The target is the Antitoxin SocA-like Panacea domain-containing protein.

Target sequence: MTTITDVAAYILQNNGTMSTMKLEKLCFYSQAQSLSKRGVPLFDEDFQAWRNGPVSPALFNLHRHLFLIHAGELDQFLPDGTPRLTDEEKTIIDVVCGQLASKTGNQLSERTHAEAPWRDARAGLSPADPCNRTIGKDSIARFYTANPVVR

Starting nanobody, numbered sequentially along the chain: EVQLVESGGRLVRTGGSLRLSCAASGFTSGPDSMGWFRQAPGKEREVVAAITLSSGKTWHADSVKGRFTISRDNAKNTVYLQMNSLKPEDTAVYYCAAFYSDPESGYFTEYWGQGTQVTVSS

Predicted starting complex, target first:
């Protein structure tokens, strides 16, 4: 079963060193692409509606306190030291990264603030409030079906 | 609010040395890590070095390894980049960046300085 760690490691392998903020957002948009285009998730791990955009605690715990993360740094958490992905899953991720990997983590975070999945998960909260509410997969699928992740 | 102020960029000759400083202010508890990036004209911004402030663990890009050293002074909330054996290809605007997270608040962001120009002449 593909995990967020497989996806993150693949993104790093193909896109190189990046900020941990950027990695989280590229994983989020890859999941959004899968949910909207295929009707199935890339992985089961959820994202939470943190103050500065979607973050997956499962992935965050692997890069906690790191500003940068490099290709190969997540491989120790993979069964054979390599990402386990199908060609279809790789295509989903490559399409997203092809358009979004040139953006900064802050730019991607700001985009998520304008989109319903993050915004609705924070209903009733001020922008400064802490939040660890899950962003539902159904909410992600619905929004990005109507508002494609990439053009 | 949070500010990162770089200083120390100037013109130096090939083979020379230079130290950049980045002072961080406005953090309640300080950032988790800091780093130096550079951008030459017509090129994408690239990471040069980073340091995790809690552990002191450092990382340097292969292109600068053995020549550049990132270090910190936690009492001053300042990081440094010591640049030795400078080459013309090191010419760039150098940016300081800081990473801050608070998992209990669900908060995770990057801050950037304005940049300082380093020019290495033949």
């Amino acid at each position: 079963m593909t995990t967020i760690t497989d996806v993150a490691a693949y993104i790093l392998q193909n896109n190189g060193t990046m900020s941990t903020m950027k990695l989280e957002k590229l994983c989020f948009y890859s999941q959004a692409q899968s949910l909207s285009k295929r009707g199935v998730p890339l992985f089961d791990e959820d994202f939470q509606a943190w103050r500065n955009g979607p973050v997956s605690p499962a992935l965050f715990n692997l890069h906690r306190h790191l500003f940068l993360i490099h290709a190969g740094e997540l491989d120790q958490f993979l069964p054979d030291g390599t990402p386990r992905l199908t060609d279809e899953e790789k295509t989903i991720i490559d399409v997203v990264c092809g358009q979004l990997a040139s953006k900064t983590g802050n730019q991607l975070s700001e985009r998520t603030h304008a989109e319903a999945p993050w915004r609705d998960a924070r209903a009733g909260l001020s922008p400064a409030d802490p939040c660890n509410r899950t962003i539902g997969k159904d909410s992600i699928a619905r929004f990005y079906t109507a508002n494609p992740v990439v053009r | 609010e949070v500010q990162l102020v770089e200083s120390g960029g100037r013109l130096v000759r090939t083979g020379g040395s230079l130290r950049l400083s980045c002072a961080a202010s406005g953090f309640t508890s300080g950032p988790d890590s800091m780093g130096w990036f550079r951008q030459a004209p017509g090129k994408e911004r690239e990471v040069v070095a980073a340091i995790t402030l809690s552990s002191g663990k450092t990382w340097h890009a292969d292109s600068v390894k053995g020549r550049f050293t990132i270090s910190r002074d936690n009492a001053k909330n300042t990081v440094y980049l010591q640049m030795n054996s400078l080459k013309p290809e090191d010419t760039a605007v150098y940016y300081c960046a800081a990473f801050y997270s608070d998992p209990e608040s669900g908060y995770f962001t990057e801050y950037w300085g304005q940049g300082t120009q380093v020019t290495v002449s033949s």

All structures and binding effects here are model predictions, and experiments might show something different.

## Step 1: T52L

The binder's T52, in CDR2, has no consistent contact with the target. With leucine there, the modelled interaction gets weaker, and the starting design stays. The variant cannot be placed reliably on the target, so contacts offer no explanation.

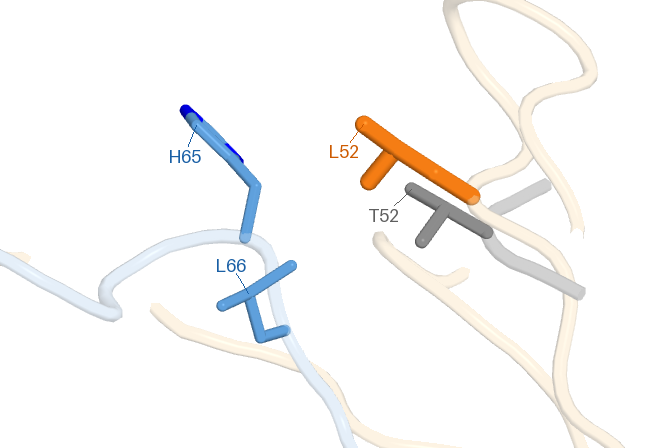
T52L near target H65 and L66, with the old side chain gray, the new one orange and target residues blue. Only one of the repeated predictions is pictured each time, with dashes for its possible hydrogen bonds; the discussion ignores those that don't recur across predictions.

## Step 2: D32K+E110D

In CDR1, D32 lies against target H65 and hydrogen-bonds to it. In CDR3, E110 contacts target M21 and F67 and hydrogen-bonds to S19 and, through its backbone, N106. The pair makes the modelled interaction far weaker and is dropped. No dependable pose emerges; either the reversed charge or the shorter acid could be responsible.

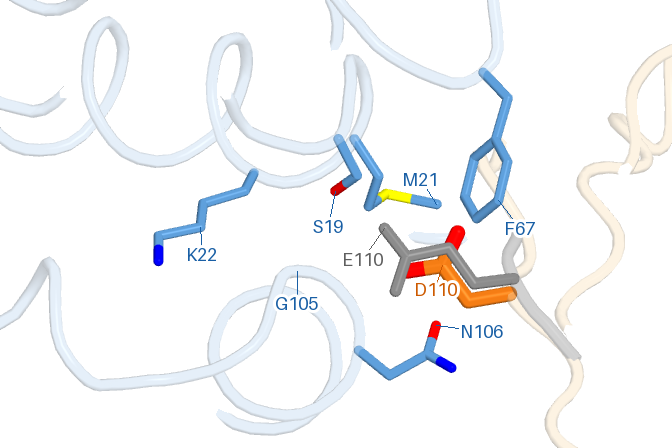
E110D overlaid on the earlier pose, near target S19, M21, F67 and N106.

## Step 3: M34L+S105I+Y107E

The binder's M34 grazes target F67, S105 grazes target P130 and C131, and Y107 rests on target R51 and N52. The modelled interaction is essentially unchanged, so nothing is kept. I105 meets target P130 and forms a backbone hydrogen bond with C131, while E107 makes a salt bridge to target R51. These new bonds bring no evident net gain.

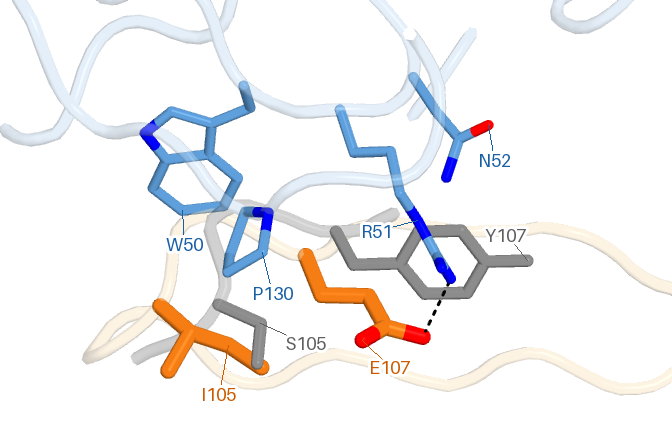
Y107E and S105I beside target W50, R51, N52 and P130.

## Step 4: Y107I

The binder's Y107, lying on target R51 and N52, now changes alone. The modelled interaction gets stronger, making this the best design so far. I107 sits against target P130, and binder T109 gains a hydrogen bond to target N52. That bond also appears in step 3, so the fit of a compact hydrophobic side chain is the likelier reason.

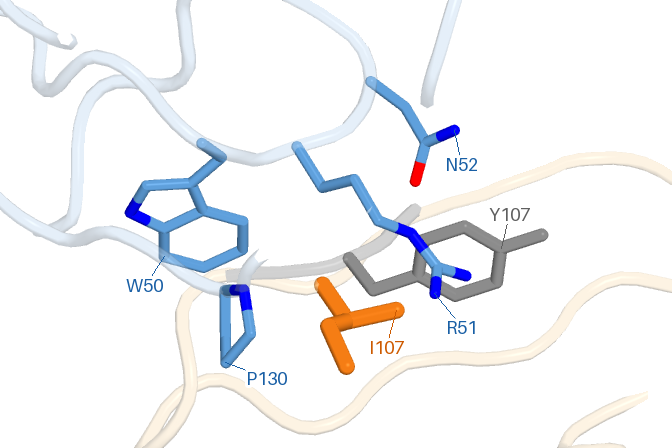
Y107I among target W50, R51, N52 and P130.

## Step 5: G35L+E104R

The binder's G35 and E104 only brush target F67 and N132, respectively. A weaker modelled interaction follows, and both swaps are set aside. L35 reaches target F67 and the R104 backbone bonds to target N132, but binder A97 loses F67 and binder T109 loses its hydrogen bond. Leucine may displace existing packing, though its effect cannot be separated from the charge reversal.

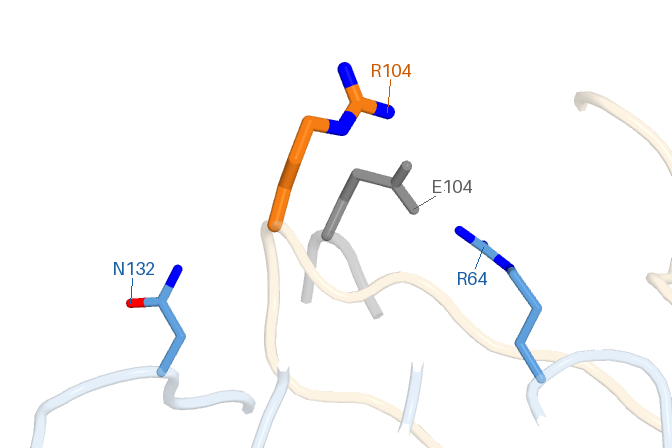
E104R with target R64 and N132.

## Step 6: G35D+S101T+Y111F

On the binder, G35 skims target F67, S101 sits against target F60, and Y111 skims target R51. The modelled interaction becomes much weaker, so the step 4 design stands. No trustworthy pose results. A charge beside the F67 ring could be costly, but any of the swaps may contribute.

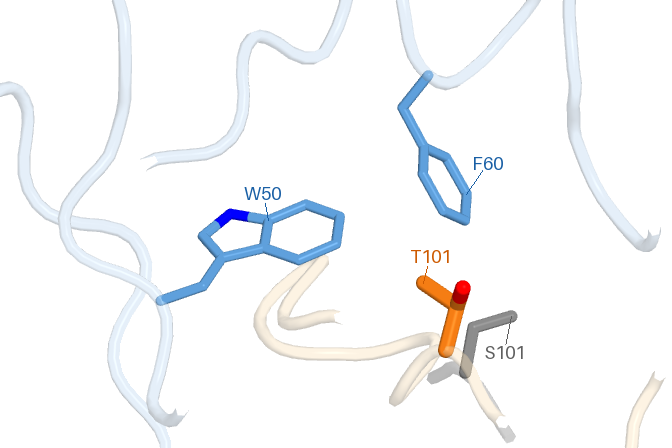
S101T overlaid on the earlier pose, beside target W50 and F60.

## Step 7: S33A+F108E

The binder's S33 hydrogen-bonds to the backbone of target F67, while F108 nestles among target T20, M21, W50, V55, F60 and H63. Together the swaps strengthen the modelled interaction, and both carry forward. A33 rests on target F67; E108 retains target M21 and V55 and forms a salt bridge with K25. That charge pairing may offset the lost aromatic packing, although neither swap is tested alone.

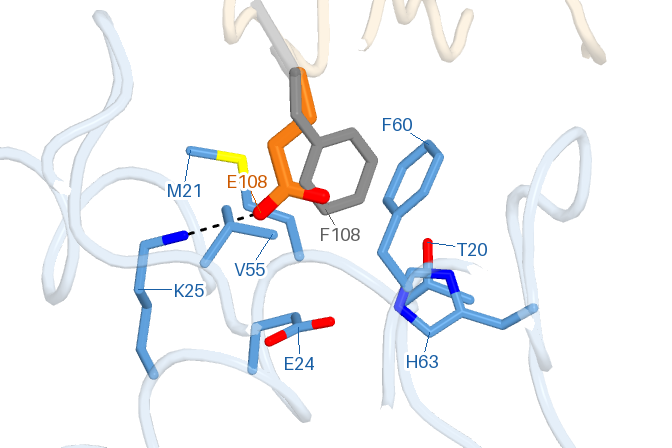
F108E among target M21, K25, V55, F60 and H63.

## Step 8: A33F

The binder's new A33, touching target F67, becomes phenylalanine. The modelled interaction is far weaker, and alanine stays. There is no reliable pose to inspect, but a ring probably needs more room than a site that accommodates serine or alanine offers.

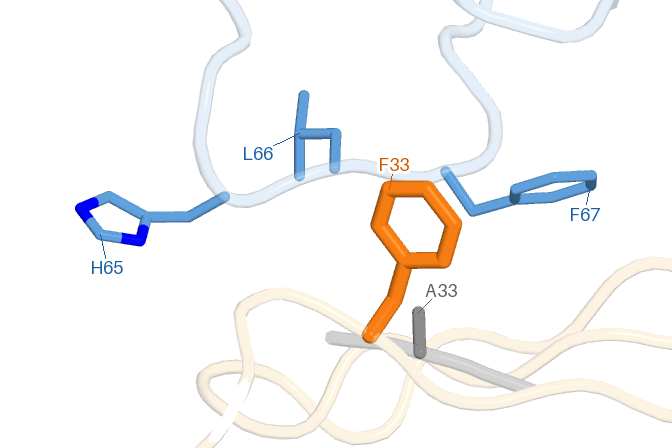
A33F beside target H65, L66 and F67.

## Step 9: I107S

In the best design so far, I107 leans on target R51. Serine weakens the modelled interaction and is not kept. It only grazes target W50, R51 and P130, suggesting that this position needs enough side chain to reach those loops.

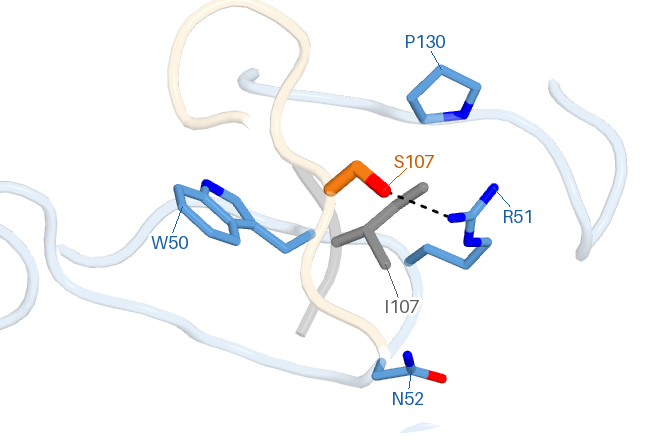
I107S near target W50, R51, N52 and P130.

## Step 10: S29F+F99L+T109S

The binder's S29 has no lasting target contact, F99 lies on target L66 and F67, and T109 hydrogen-bonds to target N52. The modelled interaction gets stronger, and all three are adopted. F29 makes no regular contact either, L99 spans target H65, L66 and F67, and S109 just brushes target R51. Binder S101 also gains a hydrogen bond to target R64. The interface may be settling differently, but no single swap can take the credit.

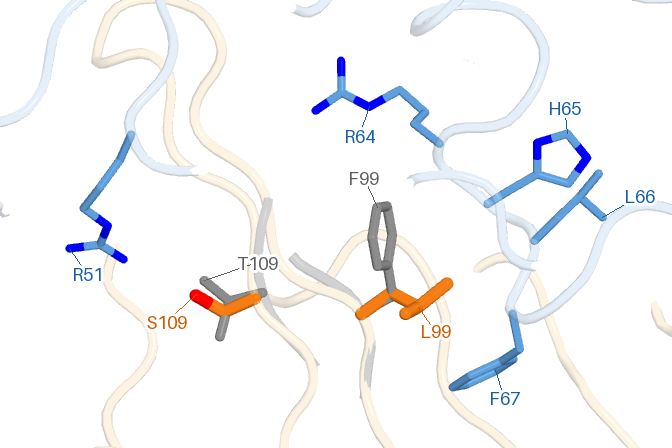
F99L and T109S near target R51, H65, L66 and F67, with the old binder overlaid on the new pose.

## Step 11: T52N

By now, the binder's T52 touches target H65. Asparagine gives a stronger modelled interaction and joins the best design so far. It touches the same histidine, so the contacts leave the gain unexplained. A polar side chain may suit this spot, given leucine's result in an earlier background.

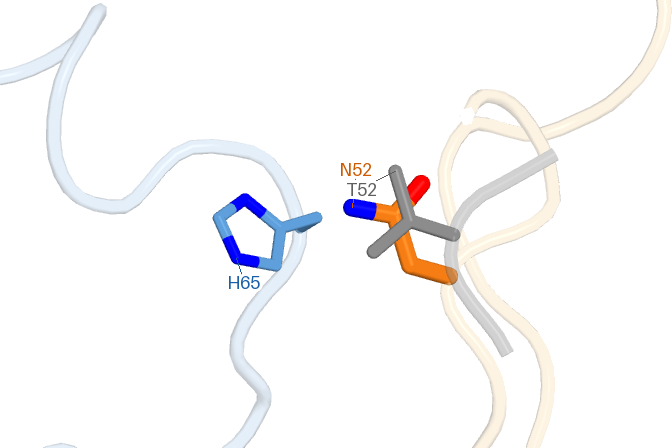
The binder's T52N next to target H65.

## Step 12: D32Y+S101V

The binder's D32 now forms a salt bridge with target R64, while S101 hydrogen-bonds to that arginine and contacts target F60. With both replaced, the modelled interaction is much weaker, and the pair is discarded. The pose is uncertain, but losing both an acid and a hydroxyl plausibly deprives R64 of its partners.

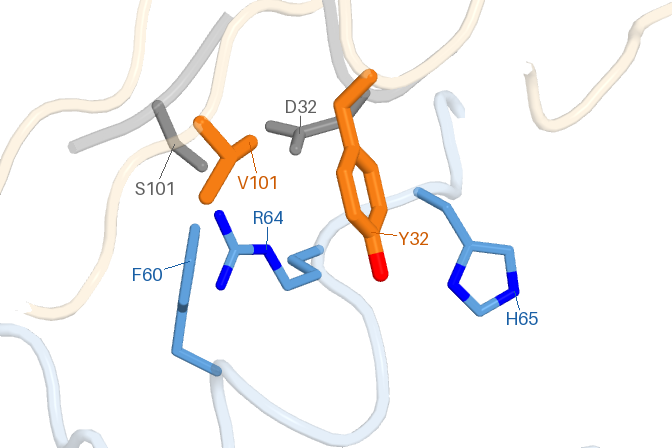
D32Y and S101V overlaid on the earlier pose, near target F60, R64 and H65.

## Step 13: Y100E+S105R+E108P

In CDR3, Y100 has no persistent target contact, and S105 shares a backbone hydrogen bond with target C131. Binder E108 now lies on target W50 and F60, its backbone bonded to target N52. The modelled interaction weakens sharply, and none of the swaps is retained. No clear pose is found. Proline is a reasonable suspect because it constrains the loop and lacks a backbone NH, but it is not isolated here.

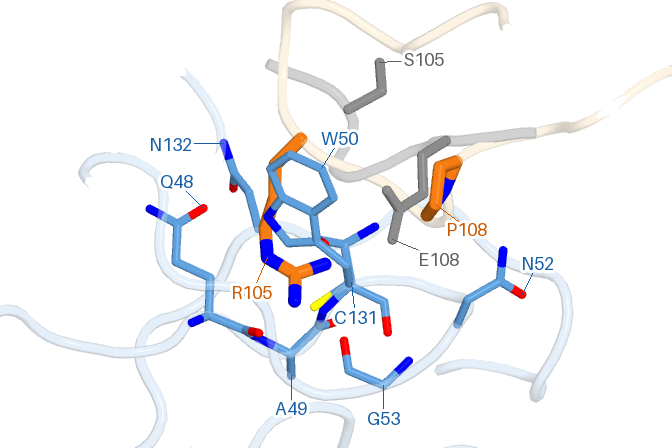
E108P and S105R overlaid on the earlier pose, near target W50, N52, C131 and N132.

## Step 14: S105W+G106M

The binder's S105 and G106 bond backbone to backbone with target C131 and R51, respectively. These swaps leave the modelled interaction far weaker and are dropped. W105 meets target P130 but loses the C131 bond; M106 keeps its bond and contacts target W50, P130, C131 and N132. The binder shifts, and its D32 loses the salt bridge to target R64. The added bulk seems to gain local packing at the expense of the wider fit.

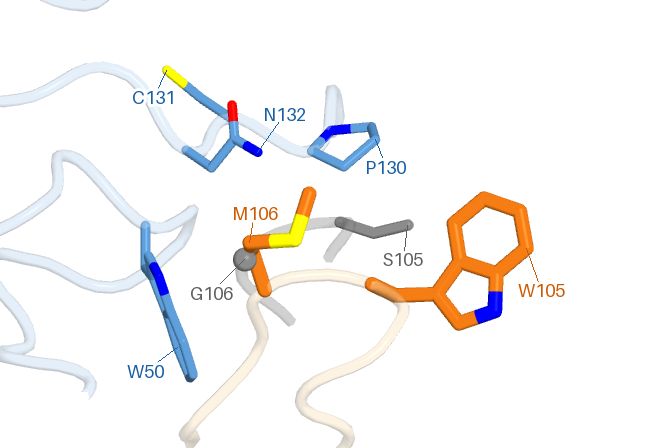
G106M and S105W with target W50, P130, C131 and N132.

## Step 15: Y100E

The binder's Y100, without a regular partner on the target, is swapped by itself. The modelled interaction grows stronger, and E100 is kept. It has no steady contact either, so any effect on loop shape or longer-range electrostatics is conjecture. The result points to S105R, E108P or both as the problem in step 13.

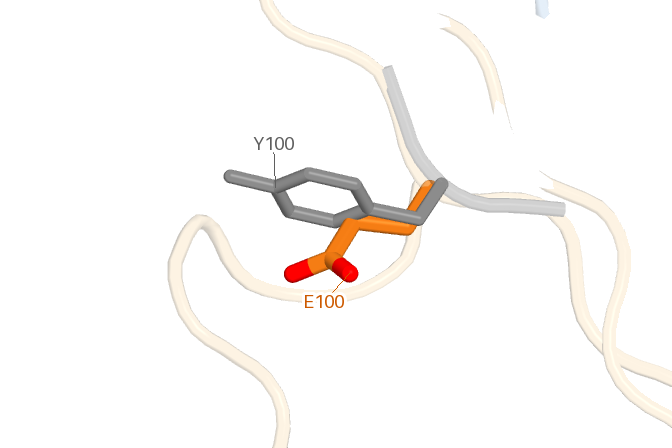
Y100E, with no target residue close enough to be drawn.

## Step 16: D32Y

Tyrosine alone replaces the binder's D32, the salt-bridge partner of target R64. The modelled interaction gets far weaker, so aspartate remains. Although no credible pose is available, this swap suffices for a large loss without S101V, probably through the missing charge, the added bulk or both.

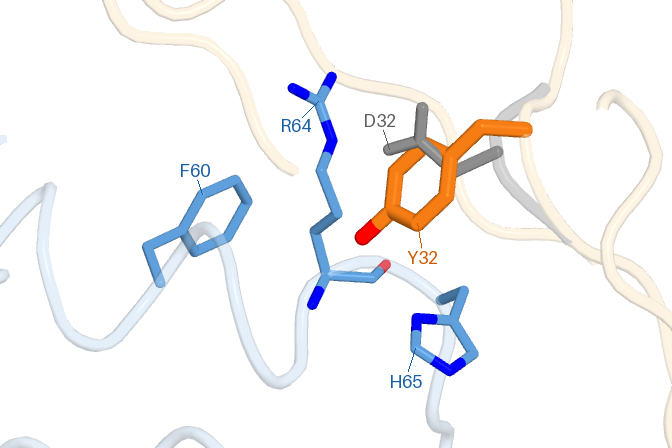
D32Y overlaid on the earlier pose, beside target F60, R64 and H65.

## Step 17: D32G+S101I

The binder's D32 and S101 both engage target R64, with S101 also against target F60. The result is a much weaker modelled interaction, and neither swap is adopted. The variant has no well-defined pose. Glycine adds no bulk, which fits a need for the acid, but isoleucine at 101 could also explain the loss.

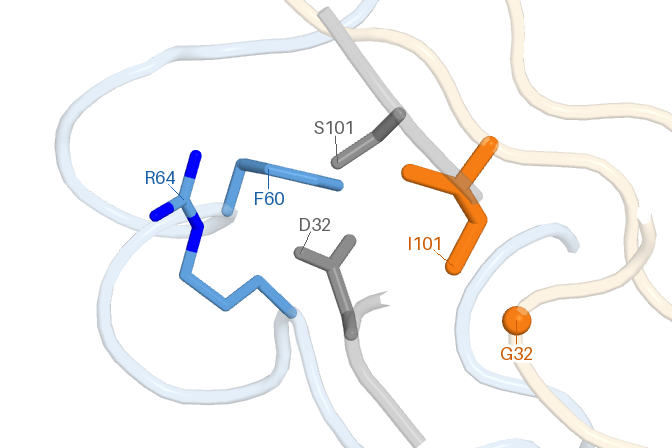
S101I and D32G near target F60 and R64.

## The final design and what the target wants

The best design overall comes from step 15 and carries S29F+S33A+T52N+F99L+Y100E+Y107I+F108E+T109S. Its modelled interaction is far stronger than the starting design's, and its interface is predicted with confidence.

Final sequence: EVQLVESGGRLVRTGGSLRLSCAASGFTFGPDAMGWFRQAPGKEREVVAAINLSSGKTWHADSVKGRFTISRDNAKNTVYLQMNSLKPEDTAVYYCAALESDPESGIESEYWGQGTQVTVSS

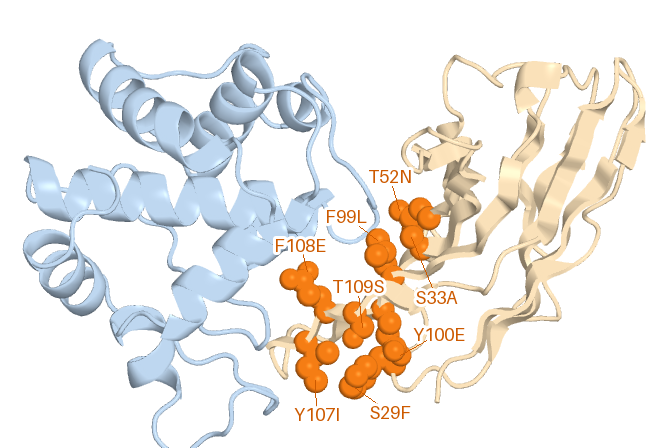
The whole final complex, with the target pale blue, the binder pale orange and side chains that differ from the start as orange spheres.

The predictions favor a binder that covers target F67 with nonpolar side chains, here F37, A50, A97 and L99, and meets target H65 with a small residue at 33 and asparagine at 52. For target R64, they favor aspartate at binder position 32 and serine at 101, though 101 is never changed alone.

Further along CDR3, they favor small residues at 105 and 106, whose backbones pair with target C131 and R51, and isoleucine at 107 against target R51 and P130. Binder E108 ends up on target W50 and F60, without its earlier salt bridge, and binder S109 hydrogen-bonds to target R51; both arrive alongside other swaps, so their individual value is uncertain. Glutamate is preferred to tyrosine at binder position 100 despite lacking a steady contact.

The predictions argue against replacing the binder's D32, placing a large ring at 33 or shrinking 107 to serine. They also disfavor combinations that enlarge 35, put bulk at both 105 and 106, or introduce proline at 108. Extra contacts appear to be worth little when they disturb those already in place.